Interviewer: The target is the acyl-coenzyme A thioesterase THEM4 from Rhodothermales.

Target sequence: MEPPTPDLLGLEPGWTPFDWGGHQVTRSFVSGEPDGDRLRVRYYTTDGGELAAKAWFGPGAEGPPGHAHGGAMAAVLDEAMGVAGWVAGHAVVAVRLVTDFVQMLPLGTVVRVETEVRAAEGRKVPVEARLVGPEGAVHARSEGLFVTLGGASMDQLREVVDRIR

Starting minibinder: GSMERFRRVRGQMGRILNPAEKAELSKEAQETLAEVKDLLRRAEETGDKELRERLLDEAEPLIMIMEMMEYLISR

All structures and binding changes here are computed predictions, not measurements.

Say we engineer R10Y and D57N into the binder. Is the prediction a gain, a loss, or no real change in binding?

Designer: A large loss. In the starting design, our reference, binder R10 lies against target W20 and W86, and binder D57 forms a salt bridge with target R165. The variant cannot be placed reliably. Neutralizing D57 may matter, but the two substitutions are not separated.

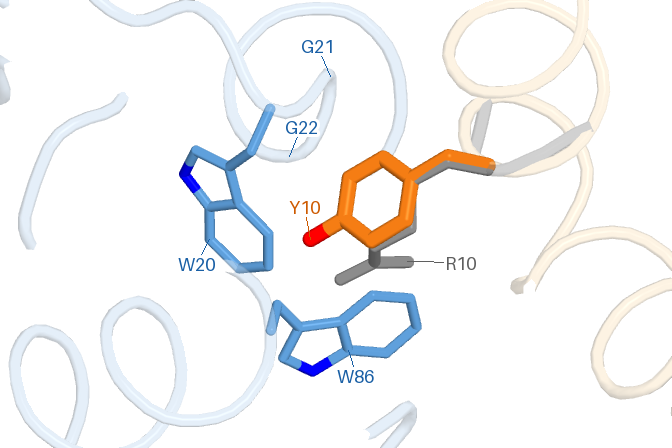
R10Y overlaid on the reference pose near target W20 and W86, with the old side chain gray, the new one orange and target residues blue. In every panel, a dashed line is a polar contact in that particular model; only those that persist from model to model count as bonds in the text.

Interviewer: Are R7N, R52S and D57R expected to increase affinity?

Designer: No, a large decrease is expected. Binder R7 grazes target D19, and binder R52 rests on target I164. The variant has no dependable pose, though D57R plausibly replaces attraction to target R165 with repulsion.

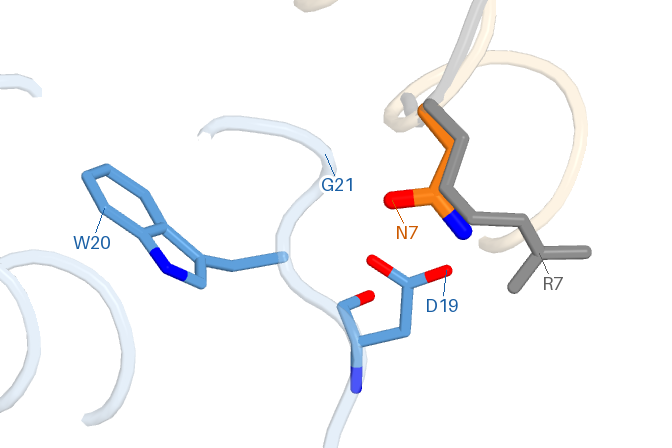
R7N overlaid on the reference pose beside target D19, W20 and G21.

Interviewer: Would the binder bind better or worse after M3Q, F6M and R10Y?

Designer: Better, by prediction, and this becomes the reference. In the binder's first helix, Y10 keeps arginine's contacts with target W20 and W86 and adds V25 and T26. Binder M6 retains target W86 but loses W20, while position 3 still skims target D19. Elsewhere, binder L33 gains target L157, and binder E70 hydrogen-bonds to the backbone of target G151. An aromatic ring may suit this tryptophan patch, although R10Y alongside D57N shows it is no guarantee.

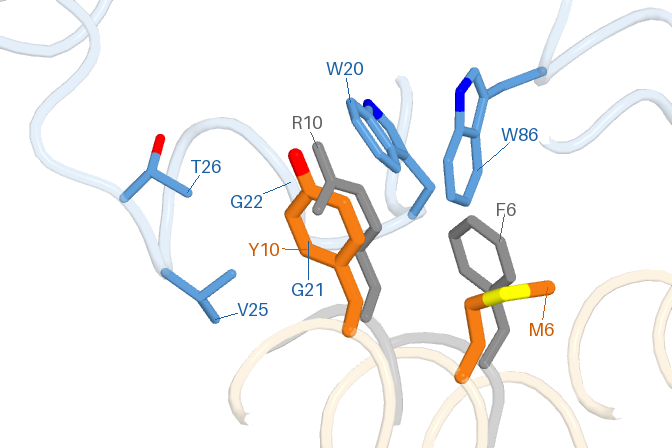
R10Y and F6M with target W20, V25, T26 and W86.

Interviewer: Should I prioritize R5K, N18S and E60T when choosing binders to make?

Designer: No, predicted binding falls. Binder positions 5 and 18 have no lasting target contact before or after. E60, in the binder's third helix, touches target V161 and pairs with R165, whereas T60 only brushes target L149, G150, A152 and L157 in a different pose. Which substitution moves the binder is unclear.

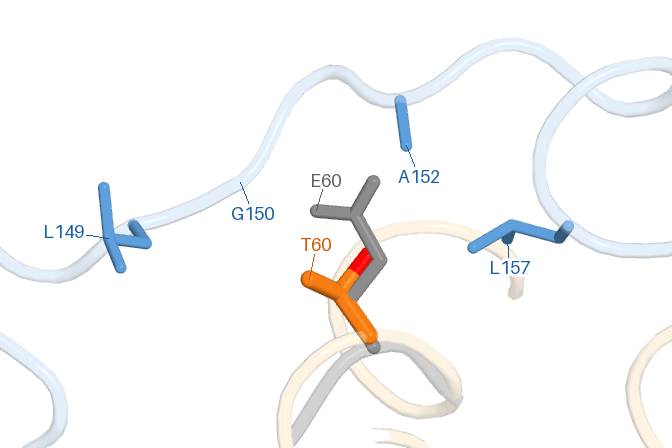
E60T near target L149, G150, A152 and L157, with the old binder overlaid on the new pose.

Interviewer: Are N18S and A29F bad news for binding?

Designer: No, they are predicted to be good news, and both enter the reference. Binder loop residue 18 still makes no steady contact. In the second helix, F29 reaches target M154, which alanine does not, and a large ring against that flexible, nonpolar side chain is a plausible source of the gain. Binder M13 and Y71 also pick up target L149, while binder E60 loses target V161.

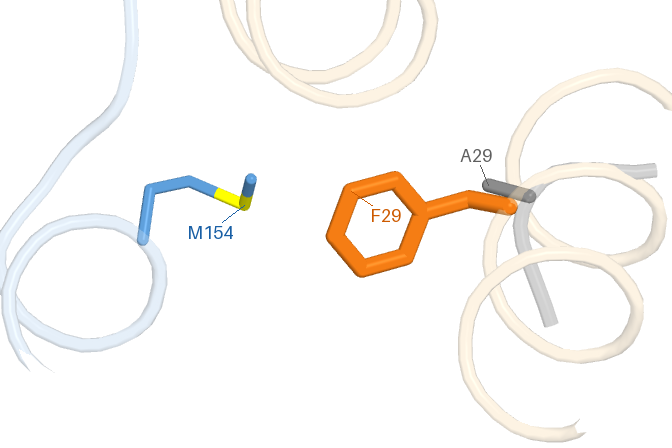
A29F with target M154.

Interviewer: Is it correct to say that the variant with L40A and E70R outperforms the reference?

Designer: No, it is predicted to underperform badly. Binder L40 nestles against target V160, V161 and I164, while alanine scarcely reaches I164, probably leaving that hydrophobic helix face poorly covered. Binder position 70 trades its hydrogen bond to target G151 for contact with G150. Binder M64 and E67 also lose contacts with target H90 and A91, respectively, so the cost may be shared.

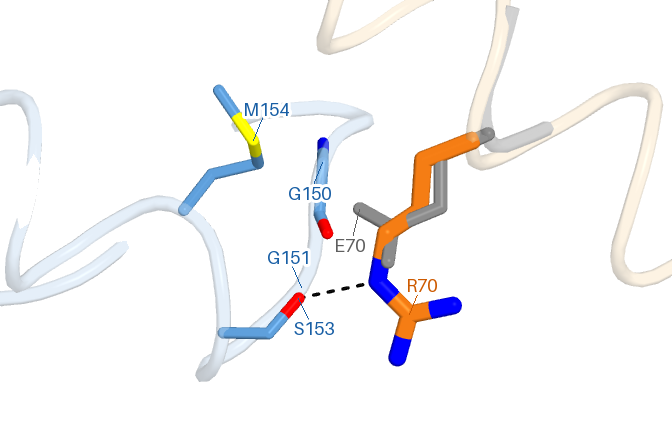
E70R with target G150, G151, S153 and M154.

Interviewer: Say we introduce E44T, R52M and E67D. Gain, loss, or no real change?

Designer: A large predicted loss, with no trustworthy placement. In the reference, binder E44 and R52 both touch target I164. Binder E67 hydrogen-bonds to the backbone of target A91, lies against L149, G150 and M154, and forms a salt bridge with R158. Aspartate keeps the charge but is one carbon shorter, so it may fit less well, though any of the three could be responsible.

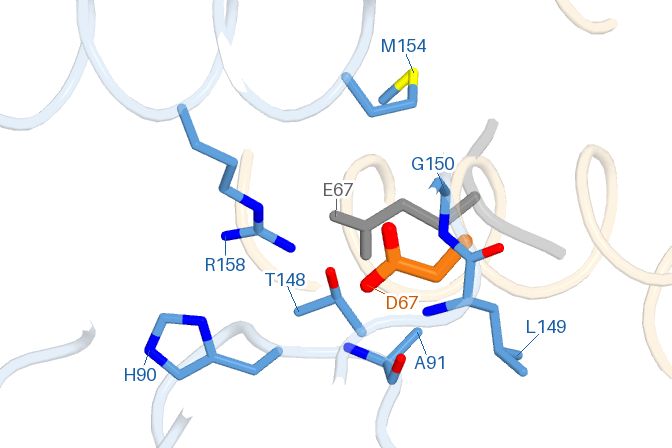
E67D overlaid on the reference pose near target A91, L149, G150, M154 and R158.

Interviewer: Are R5K and E60T expected to raise affinity?

Designer: No, a steep drop is expected. Binder position 5 remains out of steady contact. Position 60 gives up its salt bridge with target R165 and, in another pose, grazes target L149, A152 and L157. This pair has now accompanied a changed pose twice, but neither member is isolated.

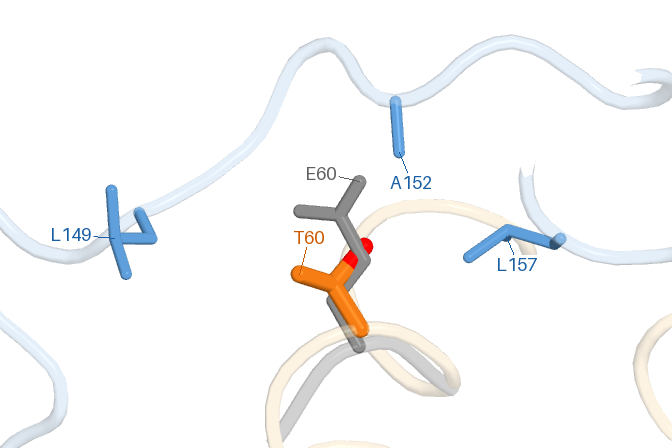
E60T near target L149, A152 and L157, with the old binder overlaid on the new pose.

Interviewer: Would binding be better or worse after E44A, E60N and E67R?

Designer: Much worse, the prediction says, and no clear pose emerges. In the reference, these three glutamates meet target I164, R165 and R158, respectively. Removing three negative charges and adding a positive one probably suits that arginine-bearing helix poorly.

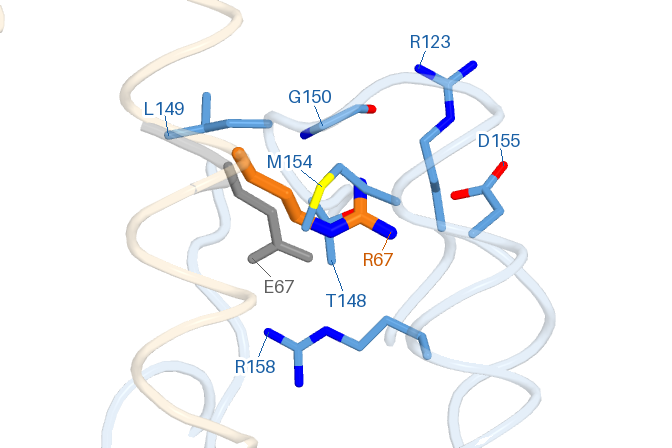
E67R overlaid on the reference pose near target M154, D155 and R158.

Interviewer: Should I prioritize K37Q, E60T and P61F?

Designer: Yes, predicted binding rises, and all three join the reference. Binder T60 now sits against target G89 in place of glutamate's salt bridge with R165, so that bridge appears dispensable. Binder positions 37 and 61 have no stable contact before or after, and binder M13 and Y71 lose target L149. The contacts do not readily explain the gain. Replacing proline may steady the third helix, since proline lacks the backbone hydrogen a helix uses for bonding.

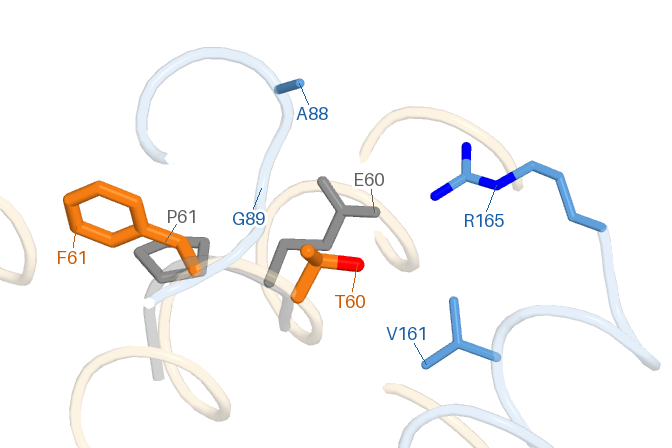
E60T and P61F with target A88, G89, V161 and R165.

Interviewer: Do L56H and E67R spell bad news for binding?

Designer: Yes, very bad news in the prediction, with no reliable pose. Binder L56 normally fits against target V161, I164 and R165, a largely nonpolar setting that may disfavor histidine. E67R again puts a positive charge where the binder has been pairing with target R158. Either could hurt.

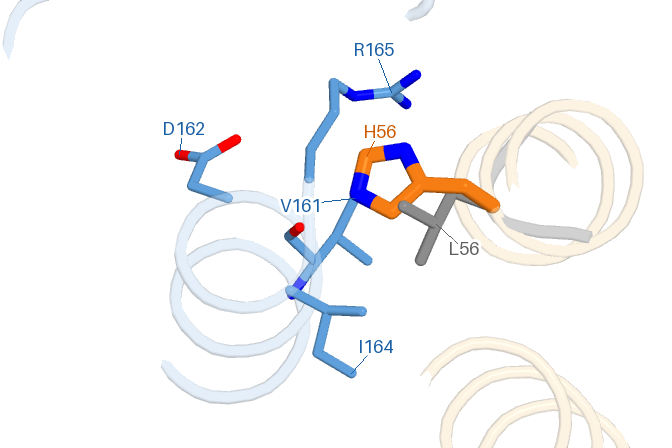
L56H overlaid on the reference pose near target V161, D162, I164 and R165.

Interviewer: Is it correct that the variant with T60V and E70S outperforms the reference?

Designer: Correct, it is predicted to bind better and becomes the reference. Valine replaces threonine's hydroxyl with a methyl, keeping target G89 and adding V161, which suggests a better hydrophobic match. Binder position 70 loses its hydrogen bond to target G151 and only skims M154. Binder V36 gains target L157, and binder I63 gains target M154. The design improves even though binder M64 loses target H90, and binder E67 loses target A91 and nears the like-charged D155.

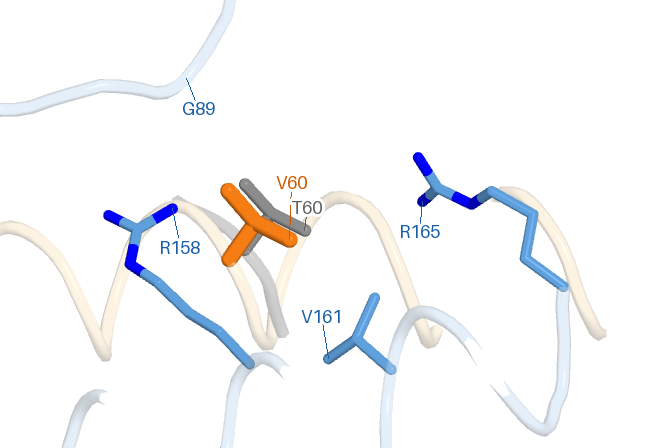
T60V with target G89, R158, V161 and R165.

Interviewer: Say we build in M6I and E67D. Gain, loss, or no real change?

Designer: A large computed loss. Binder position 6 moves from target G21 and W86 to W20. Binder D67 keeps target G150, M154 and the R158 salt bridge. Other contacts reshuffle: binder Y10 exchanges target H23 for V25, and target L149 meets binder M13 instead of M68. No single cause stands out, but preserving the salt bridge is evidently not enough.

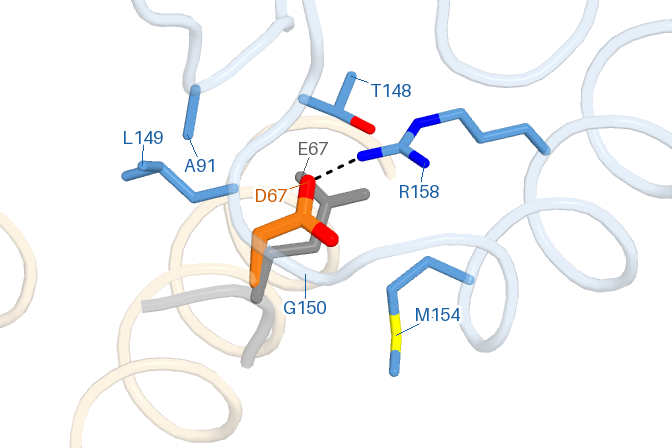
E67D with target A91, G150, M154 and R158.

Interviewer: Should we expect F61E and E67V to increase affinity?

Designer: No, expect a large decrease. In the current reference, binder F61 touches target W20, a contact glutamate does not keep. Binder V67 lies against target A91, L149, G150 and M154 but cannot pair with R158. The pose shifts, and binder M68 loses target L149. The added nonpolar contact seemingly cannot repay losing both the ring and the salt bridge.

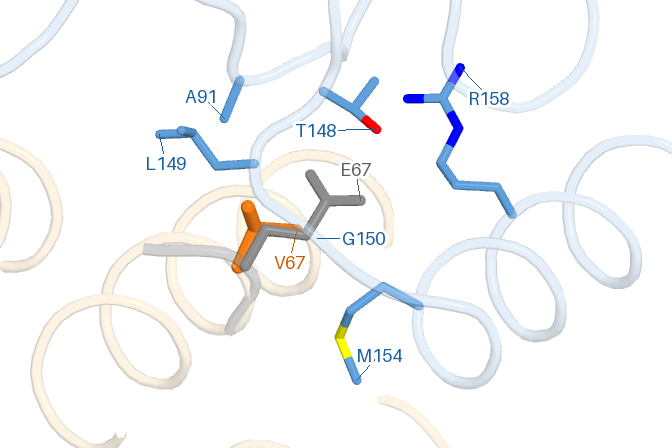
E67V with target A91, L149, G150, M154 and R158.

Interviewer: Would the binder do better or worse with L40F and E53L?

Designer: Far worse, as modelled, and in a different pose. Binder position 40 leaves target V160 and I164 for M154, L157, R158 and V161. Binder position 53 loses its salt bridge with target R165 and lands by R123 and G150. The ring may be too bulky for the original fit, or the lost charge may help position the binder.

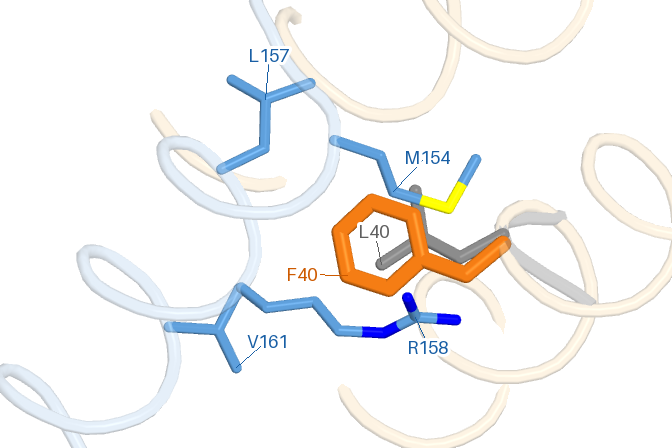
L40F near target M154, L157, R158 and V161, with the old binder overlaid on the new pose.

Interviewer: Do R7N and M13Q deserve priority?

Designer: No, predicted binding falls sharply. Binder position 7 goes from brushing target G21 and G22 to brushing G21 and H23, and binder position 13 loses a faint touch on target L149. Such small changes hardly explain the drop. The effect may be indirect, since binder Y10 loses target H23 and binder M68 loses target W86, although binder E67 gains target L149.

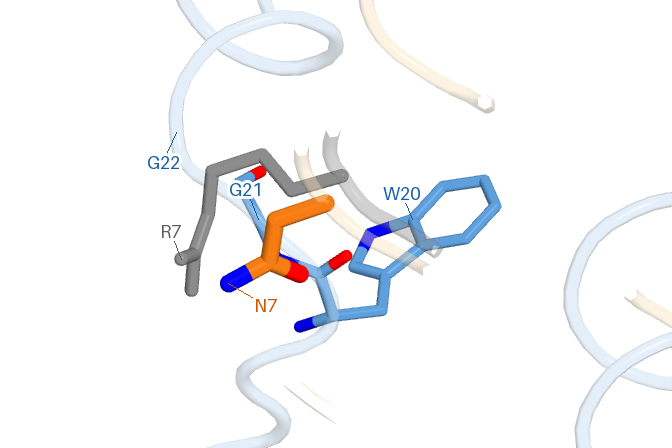
R7N with target W20, G21 and G22.

Interviewer: Are M6K, Y10M and S70E bad news?

Designer: Yes, predicted binding is far weaker, and the pose shifts. Binder positions 6 and 10 both leave target W86: the lysine hydrogen-bonds to the backbone of target V87, and the methionine meets target F18 and V87. Binder E70 lacks even serine's light touch on target M154. Giving up the packing around that tryptophan plausibly contributes.

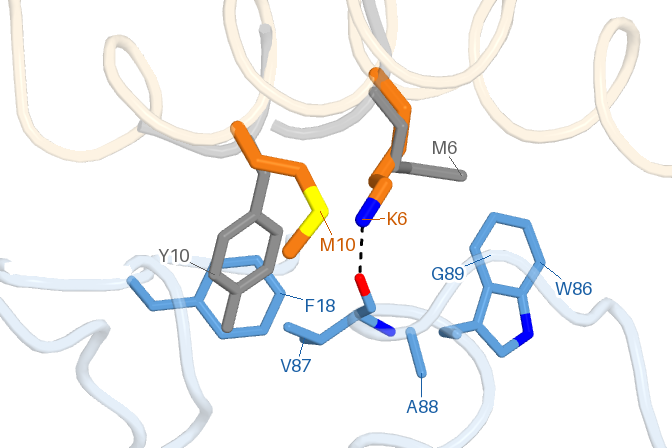
Y10M and M6K near target F18, W86 and V87, with the old binder overlaid on the new pose.

Interviewer: Is it correct to say that L56F, M64W and E67N together outperform the reference?

Designer: No, the variant is predicted to fall far short, and its placement is uncertain. Binder L56 fits against target V161, I164 and R165, and binder M64 against target W86, G89 and A91. Larger rings may crowd both sites, while asparagine at 67 has no charge to pair with target R158.

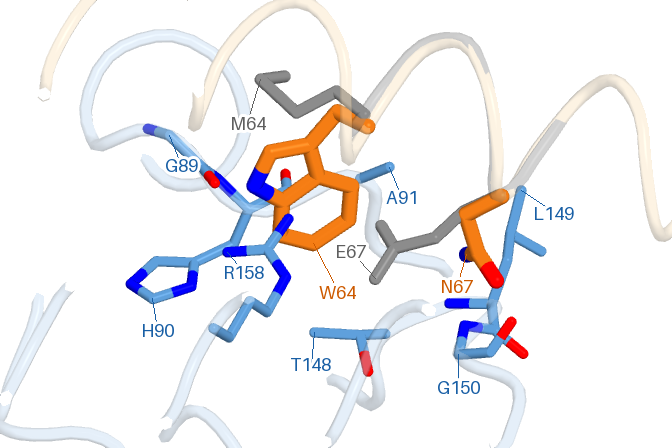
E67N and M64W overlaid on the reference pose near target G89, H90, A91 and R158.

Interviewer: Which design comes out best overall?

Designer: The reference from the T60V and E70S round, carrying M3Q, F6M, R10Y, N18S, A29F, K37Q, E60V, P61F and E70S. It is predicted to bind far better than the start, with a confidently modelled interface.

Its sequence: GSQERMRRVYGQMGRILSPAEKAELSKEFQETLAEVQDLLRRAEETGDKELRERLLDEAVFLIMIMEMMSYLISR

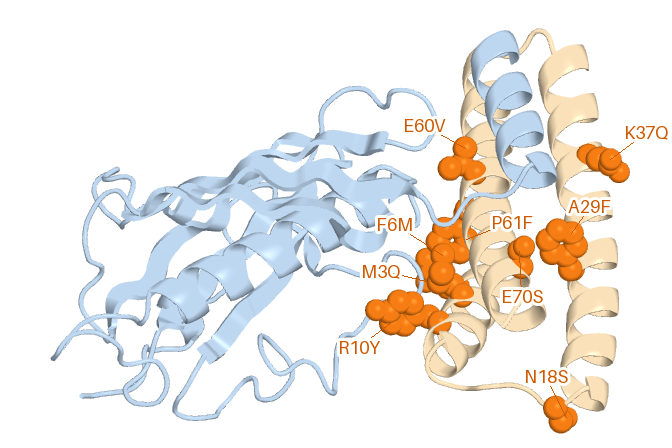
The whole final complex, with the target pale blue, the binder pale orange and side chains that differ from the start as orange spheres.

Interviewer: What does this target want from a binder?

Designer: The predictions favor hydrophobic cover along target M154, L157, V160, V161 and I164, supplied by binder F29, L33, V36, L40, L56, V60, I63 and M66. Around target W20 and W86, they favor aromatic rings and flexible methionines: binder M6, Y10, F61, M64 and M68. They also favor acidic partners for the target's arginines, with binder E53 and D57 facing R165 and binder E67 facing R158. Binder position 60 can trade its salt bridge for a small nonpolar side chain, and position 70 can do without its hydrogen bond.

The predictions argue against shrinking or enlarging binder L40, putting rings at 56 or 64, removing the acids at 53 or 57, and replacing E67, even with aspartate. Because every round combines substitutions, these preferences for single positions remain inferences.